Designing a minibinder against an Opitutus terrae guanylyltransferase

An arginine at the end of a target helix, surrounded by both oily and polar binder side chains, is the most distinctive residue of this positively charged site. The target is the probable molybdenum cofactor guanylyltransferase of Opitutus terrae, and the binder is a helical protein of 92 residues. All structures and outcomes here are computed predictions, plausible but not confirmed by measurement.

Target sequence: MSANASALAGAVLAGGESRRMGRDKARLRLRGETLAQRQVRVLREAGAEPVVIVRRAEQRMSVRAVEQVCDEFVGAGPLAGVQAALKAAAAAGARWIAVLAVDMPAIEAAWFGDLRRACRKGKGAVVRHADGFEPLAAIYPINALATAERRLRRGERSMQRFVAALVRQRKMRVVALPEEERWRVANWNRPEDRDRERRKHA

Starting binder: MAKKLLKLLSDFDISNFKSEAEAEKYLTEANEEVEKLKKKNKKSKKAQEIAKAAFKFLTKLEDNIEYDKLEEQKELNKELKKMLVIIIKDLK

Structure prediction before any mutation:
Amino acid sequence: MSANASALAGAVLAGGESRRMGRDKARLRLRGETLAQRQVRVLREAGAEPVVIVRRAEQRMSVRAVEQVCDEFVGAGPLAGVQAALKAAAAAGARWIAVLAVDMPAIEAAWFGDLRRACRKGKGAVVRHADGFEPLAAIYPINALATAERRLRRGERSMQRFVAALVRQRKMRVVALPEEERWRVANWNRPEDRDRERRKHA
Amino acid sequence: MAKKLLKLLSDFDISNFKSEAEAEKYLTEANEEVEKLKKKNKKSKKAQEIAKAAFKFLTKLEDNIEYDKLEEQKELNKELKKMLVIIIKDLK
């Protein structure tokens, strides 16, 4: 019997038309590694294999020894990235895909450990807090691919509605995030945001 | 012009879904048929408006259907059927 393929694949979401402060966020450094490199490491520490980087076709990425895939639905935002991640995970024989956006540097492997414990057969896991779901630091089941593609082909791009639909379809389990833990999902949109978060948790 | 789409929409009732798999199949098939209508009739303003309305119906269905409460969704079913009245008339 062949070794079991990893049930959990991983994807770093590095693409999108995010507003930059003079540079691509995926290339910003934290402690000697780029944010993209960090997120790959975090996903691997969480047990994801394989881990891919999802990017826009025109984006230049220098993360060696990591497979890269491009969005199929050009210009369709983060949902296009999730669709590409799901497609790659399905091709790898995984049952789930852990996705992590580059601009969430406070996420550690334990985050995905918590989410993985909530996953069930055919069900991923997503955090919900007062302002909605956290869809770009979540674990999706492979059967979410059809939902992502239907919505993209209709021109529906909302990540919040995508996750809500998956919950109603019984494809996602919801994990509540206590308000005091909201810092874990903070986006670093500027260098000072990064420095502020480091001070809080030093 | 779109016999399969007309049948899918005319026969629609949430109570027809006996399983998650049947709801998934319906959503996928109906989405494909609206896409075909849109692509095969690129120059028809009427066909484009029908496709837009049909996609709006599919979005509302997908965004609100709860697979573990299918028999309890009578109000959603009523709202969806109201959307379909005009779409079906325009397809005929």

That arginine is the target's R154, touched by the binder's N31 on helix 2 and F55, L58, T59 and E62 on helix 3. Nearby, binder E20, E24, D63 and E66 form salt bridges with other basic target residues. Any residue numbered above 92 belongs to the target. Each round is compared with the baseline, the best design so far, beginning with the starting binder.

Round 1. Compared with the baseline, does the version with E66W and Y67N have improved predicted binding? Prediction: No, binding declines sharply.

In the baseline, loop residue E66 forms a salt bridge with target R168, and Y67 rests against Q169. The variant has no reliable placement on the target. Losing either the charge or the tyrosine ring could be responsible.

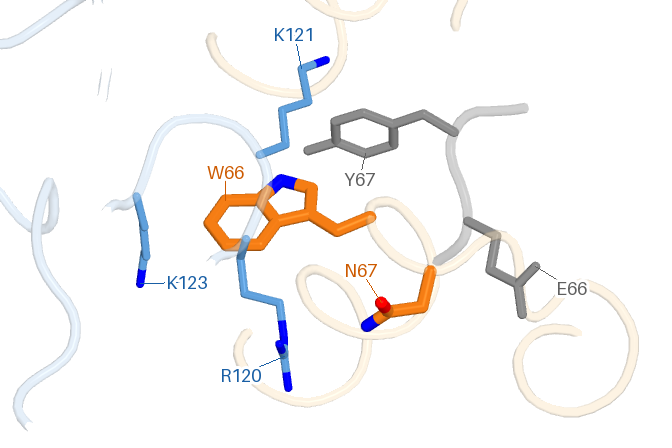
Close-up of E66W and Y67N, with old side chains gray, new ones orange, and target R120, K121 and K123 blue. Dashes in these pictures mark polar contacts in a single prediction; the discussion ignores those that don't recur across predictions.

Round 2. True or false: the I65P, Y67F variant is expected to bind less tightly than the baseline. Prediction: True, far less tightly.

Binder I65 only grazes target R168, while Y67 lies against Q169. With both replaced, the model cannot settle on a bound arrangement. Proline may distort the loop, though the lost tyrosine hydroxyl could also matter.

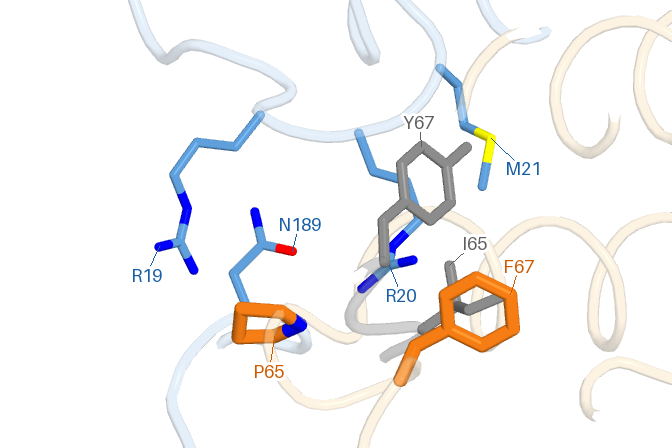
I65P and Y67F, with target R19, R20, M21 and N189.

Round 3. Is the T28Q, E62V variant modelled as a stronger binder? Prediction: No, it is much weaker.

Binder T28 hydrogen-bonds to target R150. E62 forms salt bridges with R150, R151 and R154 and a hydrogen bond with Q169. Valine's side chain can do neither, which may be why the variant's placement is uncertain, although T28Q could contribute.

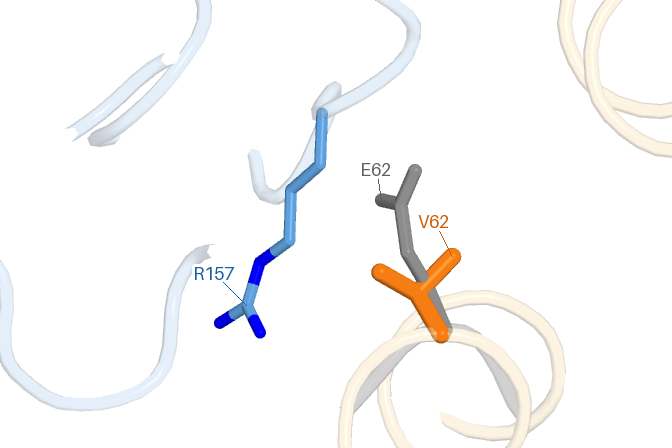
E62V, with target R157.

Round 4. Do T59Y and E62Y improve predicted binding over the baseline? Prediction: No, binding falls steeply.

Binder T59 hydrogen-bonds to target R154 and touches E156, one helical turn from E62. Two bulky tyrosines probably crowd this spot while removing a negative charge, and no dependable complex emerges.

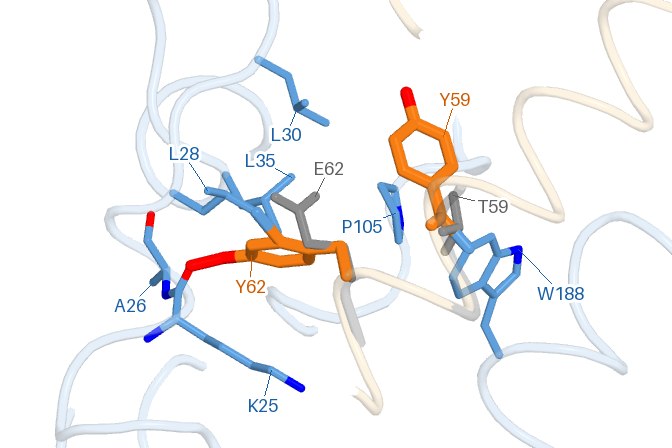
T59Y and E62Y, with target residues including K25, L28, L30 and W188.

Round 5. True or false: the N31T, E35V variant is expected to bind less tightly. Prediction: False; it binds far more tightly and becomes the baseline.

Binder N31 touches and hydrogen-bonds to both target R154 and R150, the latter bond going to the backbone. T31 keeps only the R154 contacts, and V35 leans on R153 as E35 does. These contacts do not readily explain so large a gain.

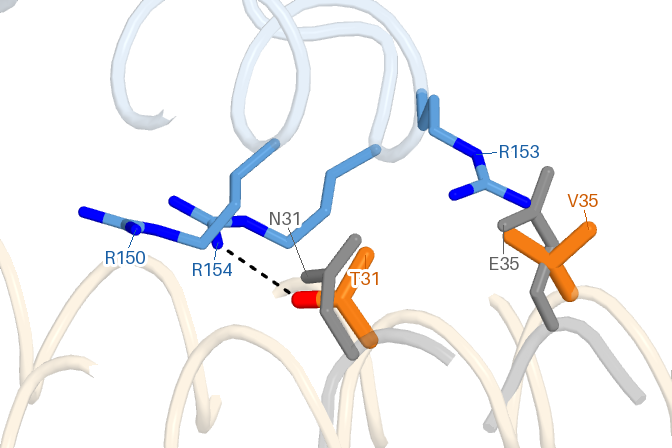
N31T and E35V, with target R150, R153 and R154.

Round 6. Is the T59Y, E62D variant predicted to be a stronger binder? Prediction: No, it is far weaker.

In this baseline, T59 hydrogen-bonds to target R154 and E156, and E62 bridges R150, R151 and R154. The variant cannot be placed reliably. Aspartate keeps the charge but may lack the reach, or the tyrosine may be too large.

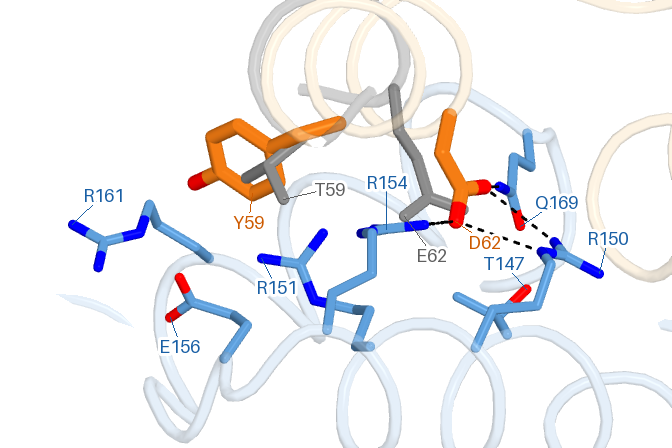
T59Y and E62D, with target residues including R150, R151, R154 and E156.

Round 7. Compared with the baseline, do T31N and V35A improve modelled binding? Prediction: No, binding declines.

N31 regains its contacts with target R150, while A35 lets go of R153. Elsewhere, binder L58 leaves R154, and Y67 picks up contacts with R168 and R170. New contacts evidently do not guarantee a better prediction.

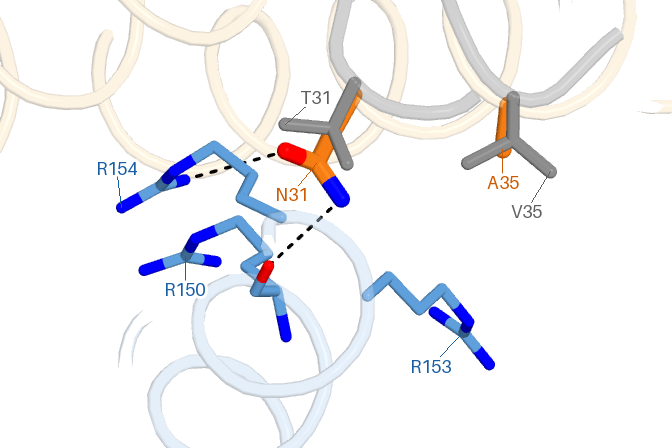
T31N and V35A, with target R150, R153 and R154.

Round 8. True or false: D13N with E32K weakens predicted binding. Prediction: False; binding is roughly equal, and the baseline stays.

Binder position 13 has no lasting target contact in either form. K32 gives up the salt bridge between E32 and target R153, and T59 loses its hydrogen bond to E156, suggesting that both links are dispensable.

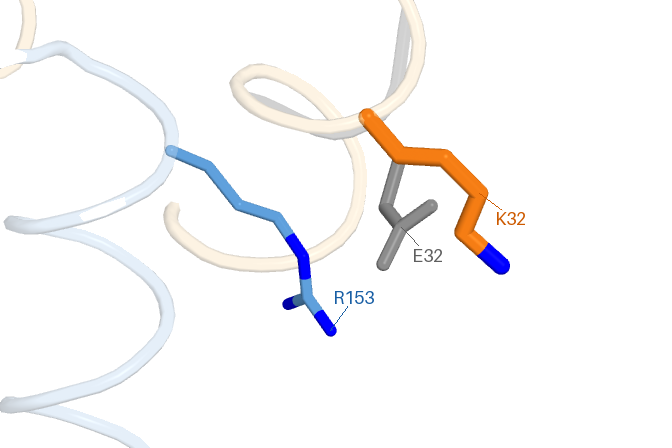
E32K, with target R153.

Round 9. Is the E20D variant expected to be a stronger binder? Prediction: Yes, slightly stronger, and it becomes the baseline.

On helix 2, E20 now only brushes target Q169 and R170, whereas D20 forms a salt bridge with R170. The shorter, less flexible acid may hold its charge in a better position.

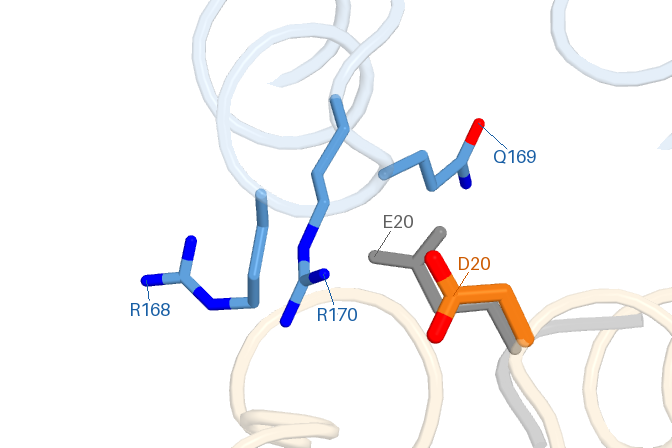
E20D, with target R168, Q169 and R170.

Round 10. Does the version with K38I and Y67F have improved predicted binding? Prediction: No, binding drops greatly.

Binder K38 has no stable target contact, and Y67 skims R168, Q169 and R170. The variant docks differently, with I38 against target W183 and W188 and F67 against target L30. The added oily surface may encourage this other arrangement.

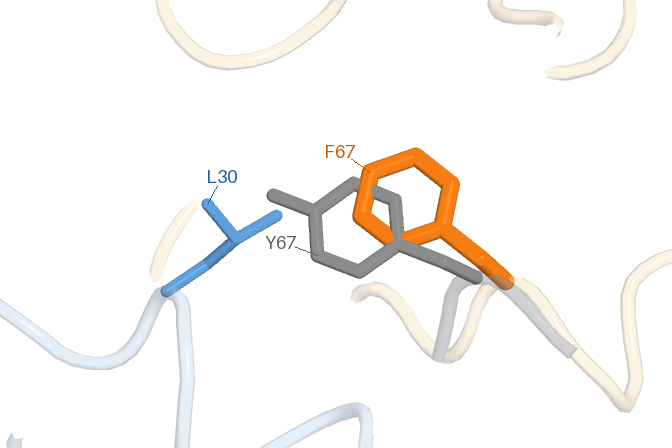
Y67F, with target L30.

Round 11. True or false: the E24P variant is modelled as binding less tightly. Prediction: True, much less tightly.

Binder E24 forms salt bridges with target R150 and K171. P24 scarcely reaches R150, and the bridge from D20 to R170 also disappears. Proline removes the charge and, lacking a backbone NH, probably disturbs helix 2.

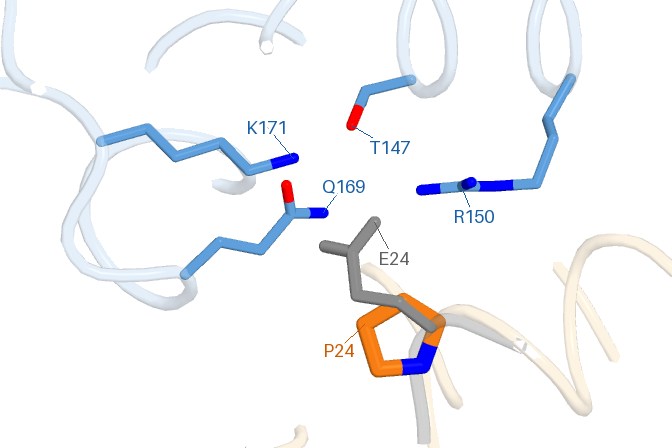
E24P, with target T147, R150, Q169 and K171.

Round 12. Is the T31D, Y67F variant predicted to bind more strongly? Prediction: No, it is weaker.

D31 trades threonine's hydrogen bond to target R154 for a salt bridge and also touches R150, but binder E24 loses its bridge to R150. F67 retains only a faint contact with R170. The new acid may compete with E24, though its effect cannot be separated from that of Y67F.

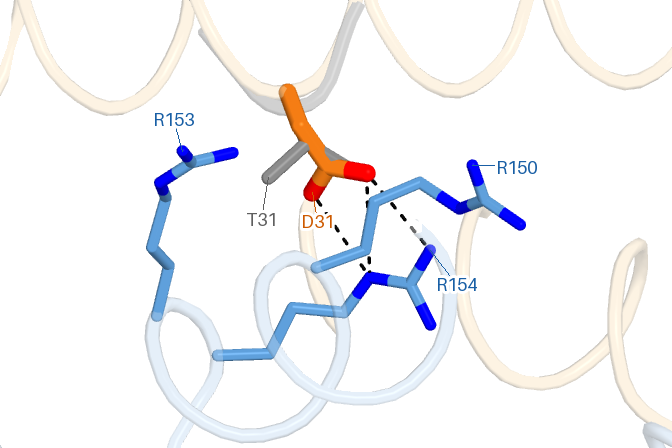
T31D, with target R150, R153 and R154.

Round 13. Compared with the baseline, does F55Y improve computed binding? Prediction: No, binding declines.

Both rings lie against target R154, and tyrosine adds a hydrogen bond to the backbone of R153. Stripping water from the hydroxyl may cost more than that bond returns.

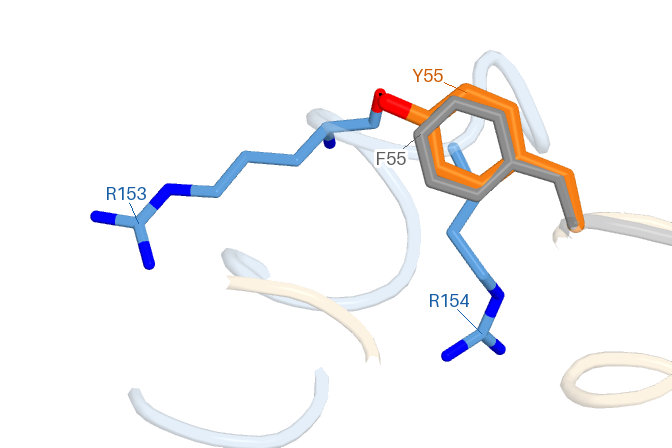
F55Y, with target R153 and R154.

Round 14. True or false: E24T with I65N loosens predicted binding. Prediction: True, by a wide margin.

T24 only brushes target R150 and K171, the salt-bridge partners of E24, while position 65 still grazes R168. Binder D20 switches from R170 to K171, K69 comes near the like-charged R170, and E62 loses its bond to Q169. Together with E24P, this suggests that the acid at 24 matters.

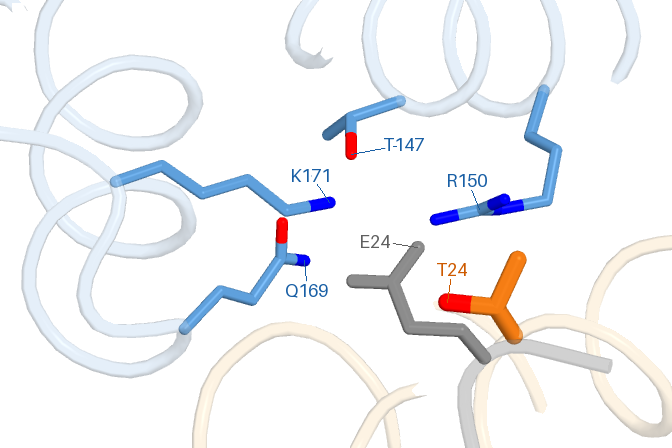
E24T, with target T147, R150, Q169 and K171.

Round 15. Is the V35A variant expected to be a stronger binder? Prediction: No, it binds about as well, so V35 stays.

Valine's contact with target R153 is marginal in this baseline, and alanine has no steady one. This tolerance hints that position 31 accounts for more of the change in rounds 5 and 7, although removing E35 is not tested alone.

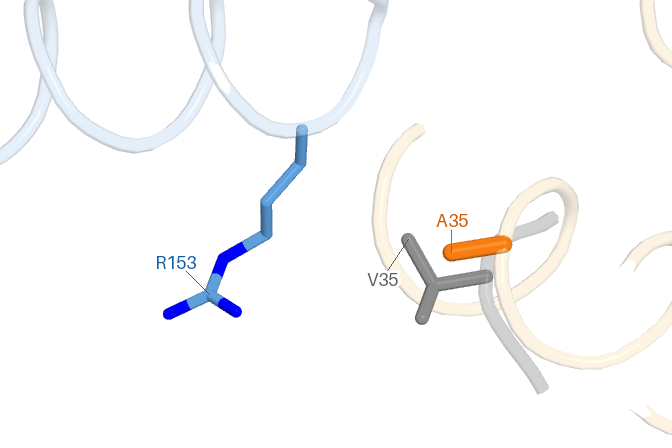
V35A, with target R153.

Round 16. Do F55Y and I65P improve modelled binding over the baseline? Prediction: No, binding declines severely.

In the baseline, F55 rests on target R154 and I65 lightly touches R168. The variant finds no trustworthy placement. F55Y is already unfavorable alone, and a rigid proline in the loop plausibly adds to the harm.

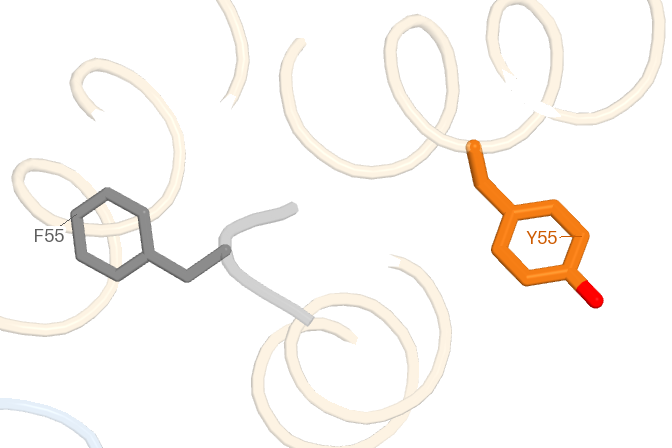
F55Y in the binder.

Round 17. True or false: the L27E, E62Y variant is predicted to bind less tightly. Prediction: True, far less tightly.

Binder L27 packs against target R150, which E62 also engages. With both changed, the bound arrangement is uncertain. An acid at 27 apparently cannot make up for losing E62, and it may sacrifice useful packing.

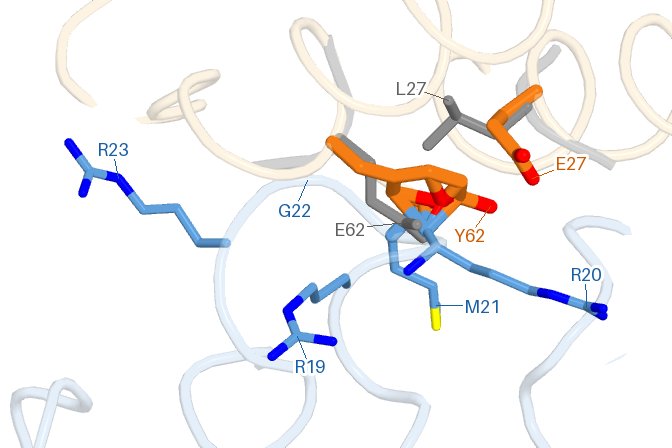
L27E and E62Y, with target R19, R20, M21, G22 and R23.

Round 18. Is the E49D, I65V variant modelled as a stronger binder? Prediction: Yes, stronger, and both mutations are kept.

Neither acid at 49, on helix 3, holds a target contact, and V65 grazes R168 as I65 does. However, binder Y67 gains a backbone-to-backbone hydrogen bond with R168, and D68 settles against R170. The loop may sit better, but neither mutation can be credited alone.

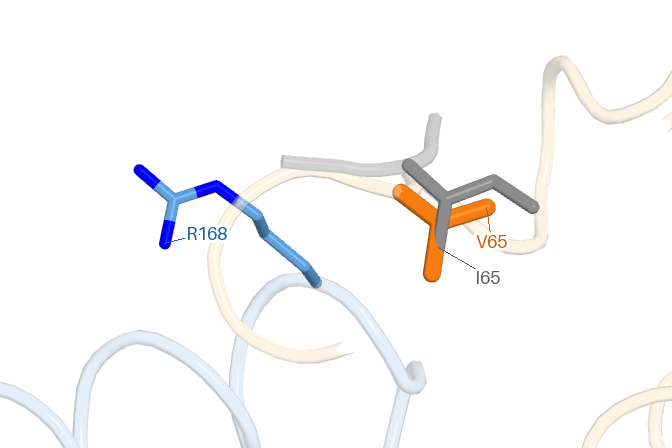
I65V, with target R168.

The best design overall carries E20D, N31T, E35V, E49D and I65V. It is predicted to bind far better than the starting binder, with a confidently modelled interface.

Final binder: MAKKLLKLLSDFDISNFKSDAEAEKYLTEATEEVVKLKKKNKKSKKAQDIAKAAFKFLTKLEDNVEYDKLEEQKELNKELKKMLVIIIKDLK

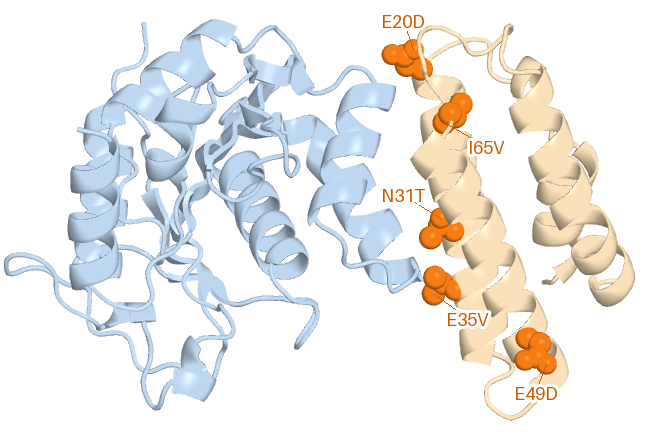
The final complex, with the target pale blue, the binder pale orange and side chains that differ from the start as orange spheres.

Against this target, the predictions favor well-placed acids facing the basic patch. Binder E62 meets target R150, R151 and R154, E24 meets R150 and K171, and aspartate at 20 offers a slight advantage at R170. Every variant lacking E62 fares far worse, though each carries a second mutation. Binder D63 also bridges R151 and R161, but is never varied.

Around the target's R150 and R154, the favored design combines nonpolar packing from L27, F55 and L58 with compact hydrogen-bonding threonines at 28, 31 and 59. Its loop, with V65 and Y67, lies along target R168 to R170. Binder positions 13, 32 and 35 appear more tolerant.

The predictions argue against proline at 24 and tyrosine at 55. From paired mutations, they also caution against removing or shortening the acid at 62, a bulky ring at 59, proline at 65 and replacing Y67.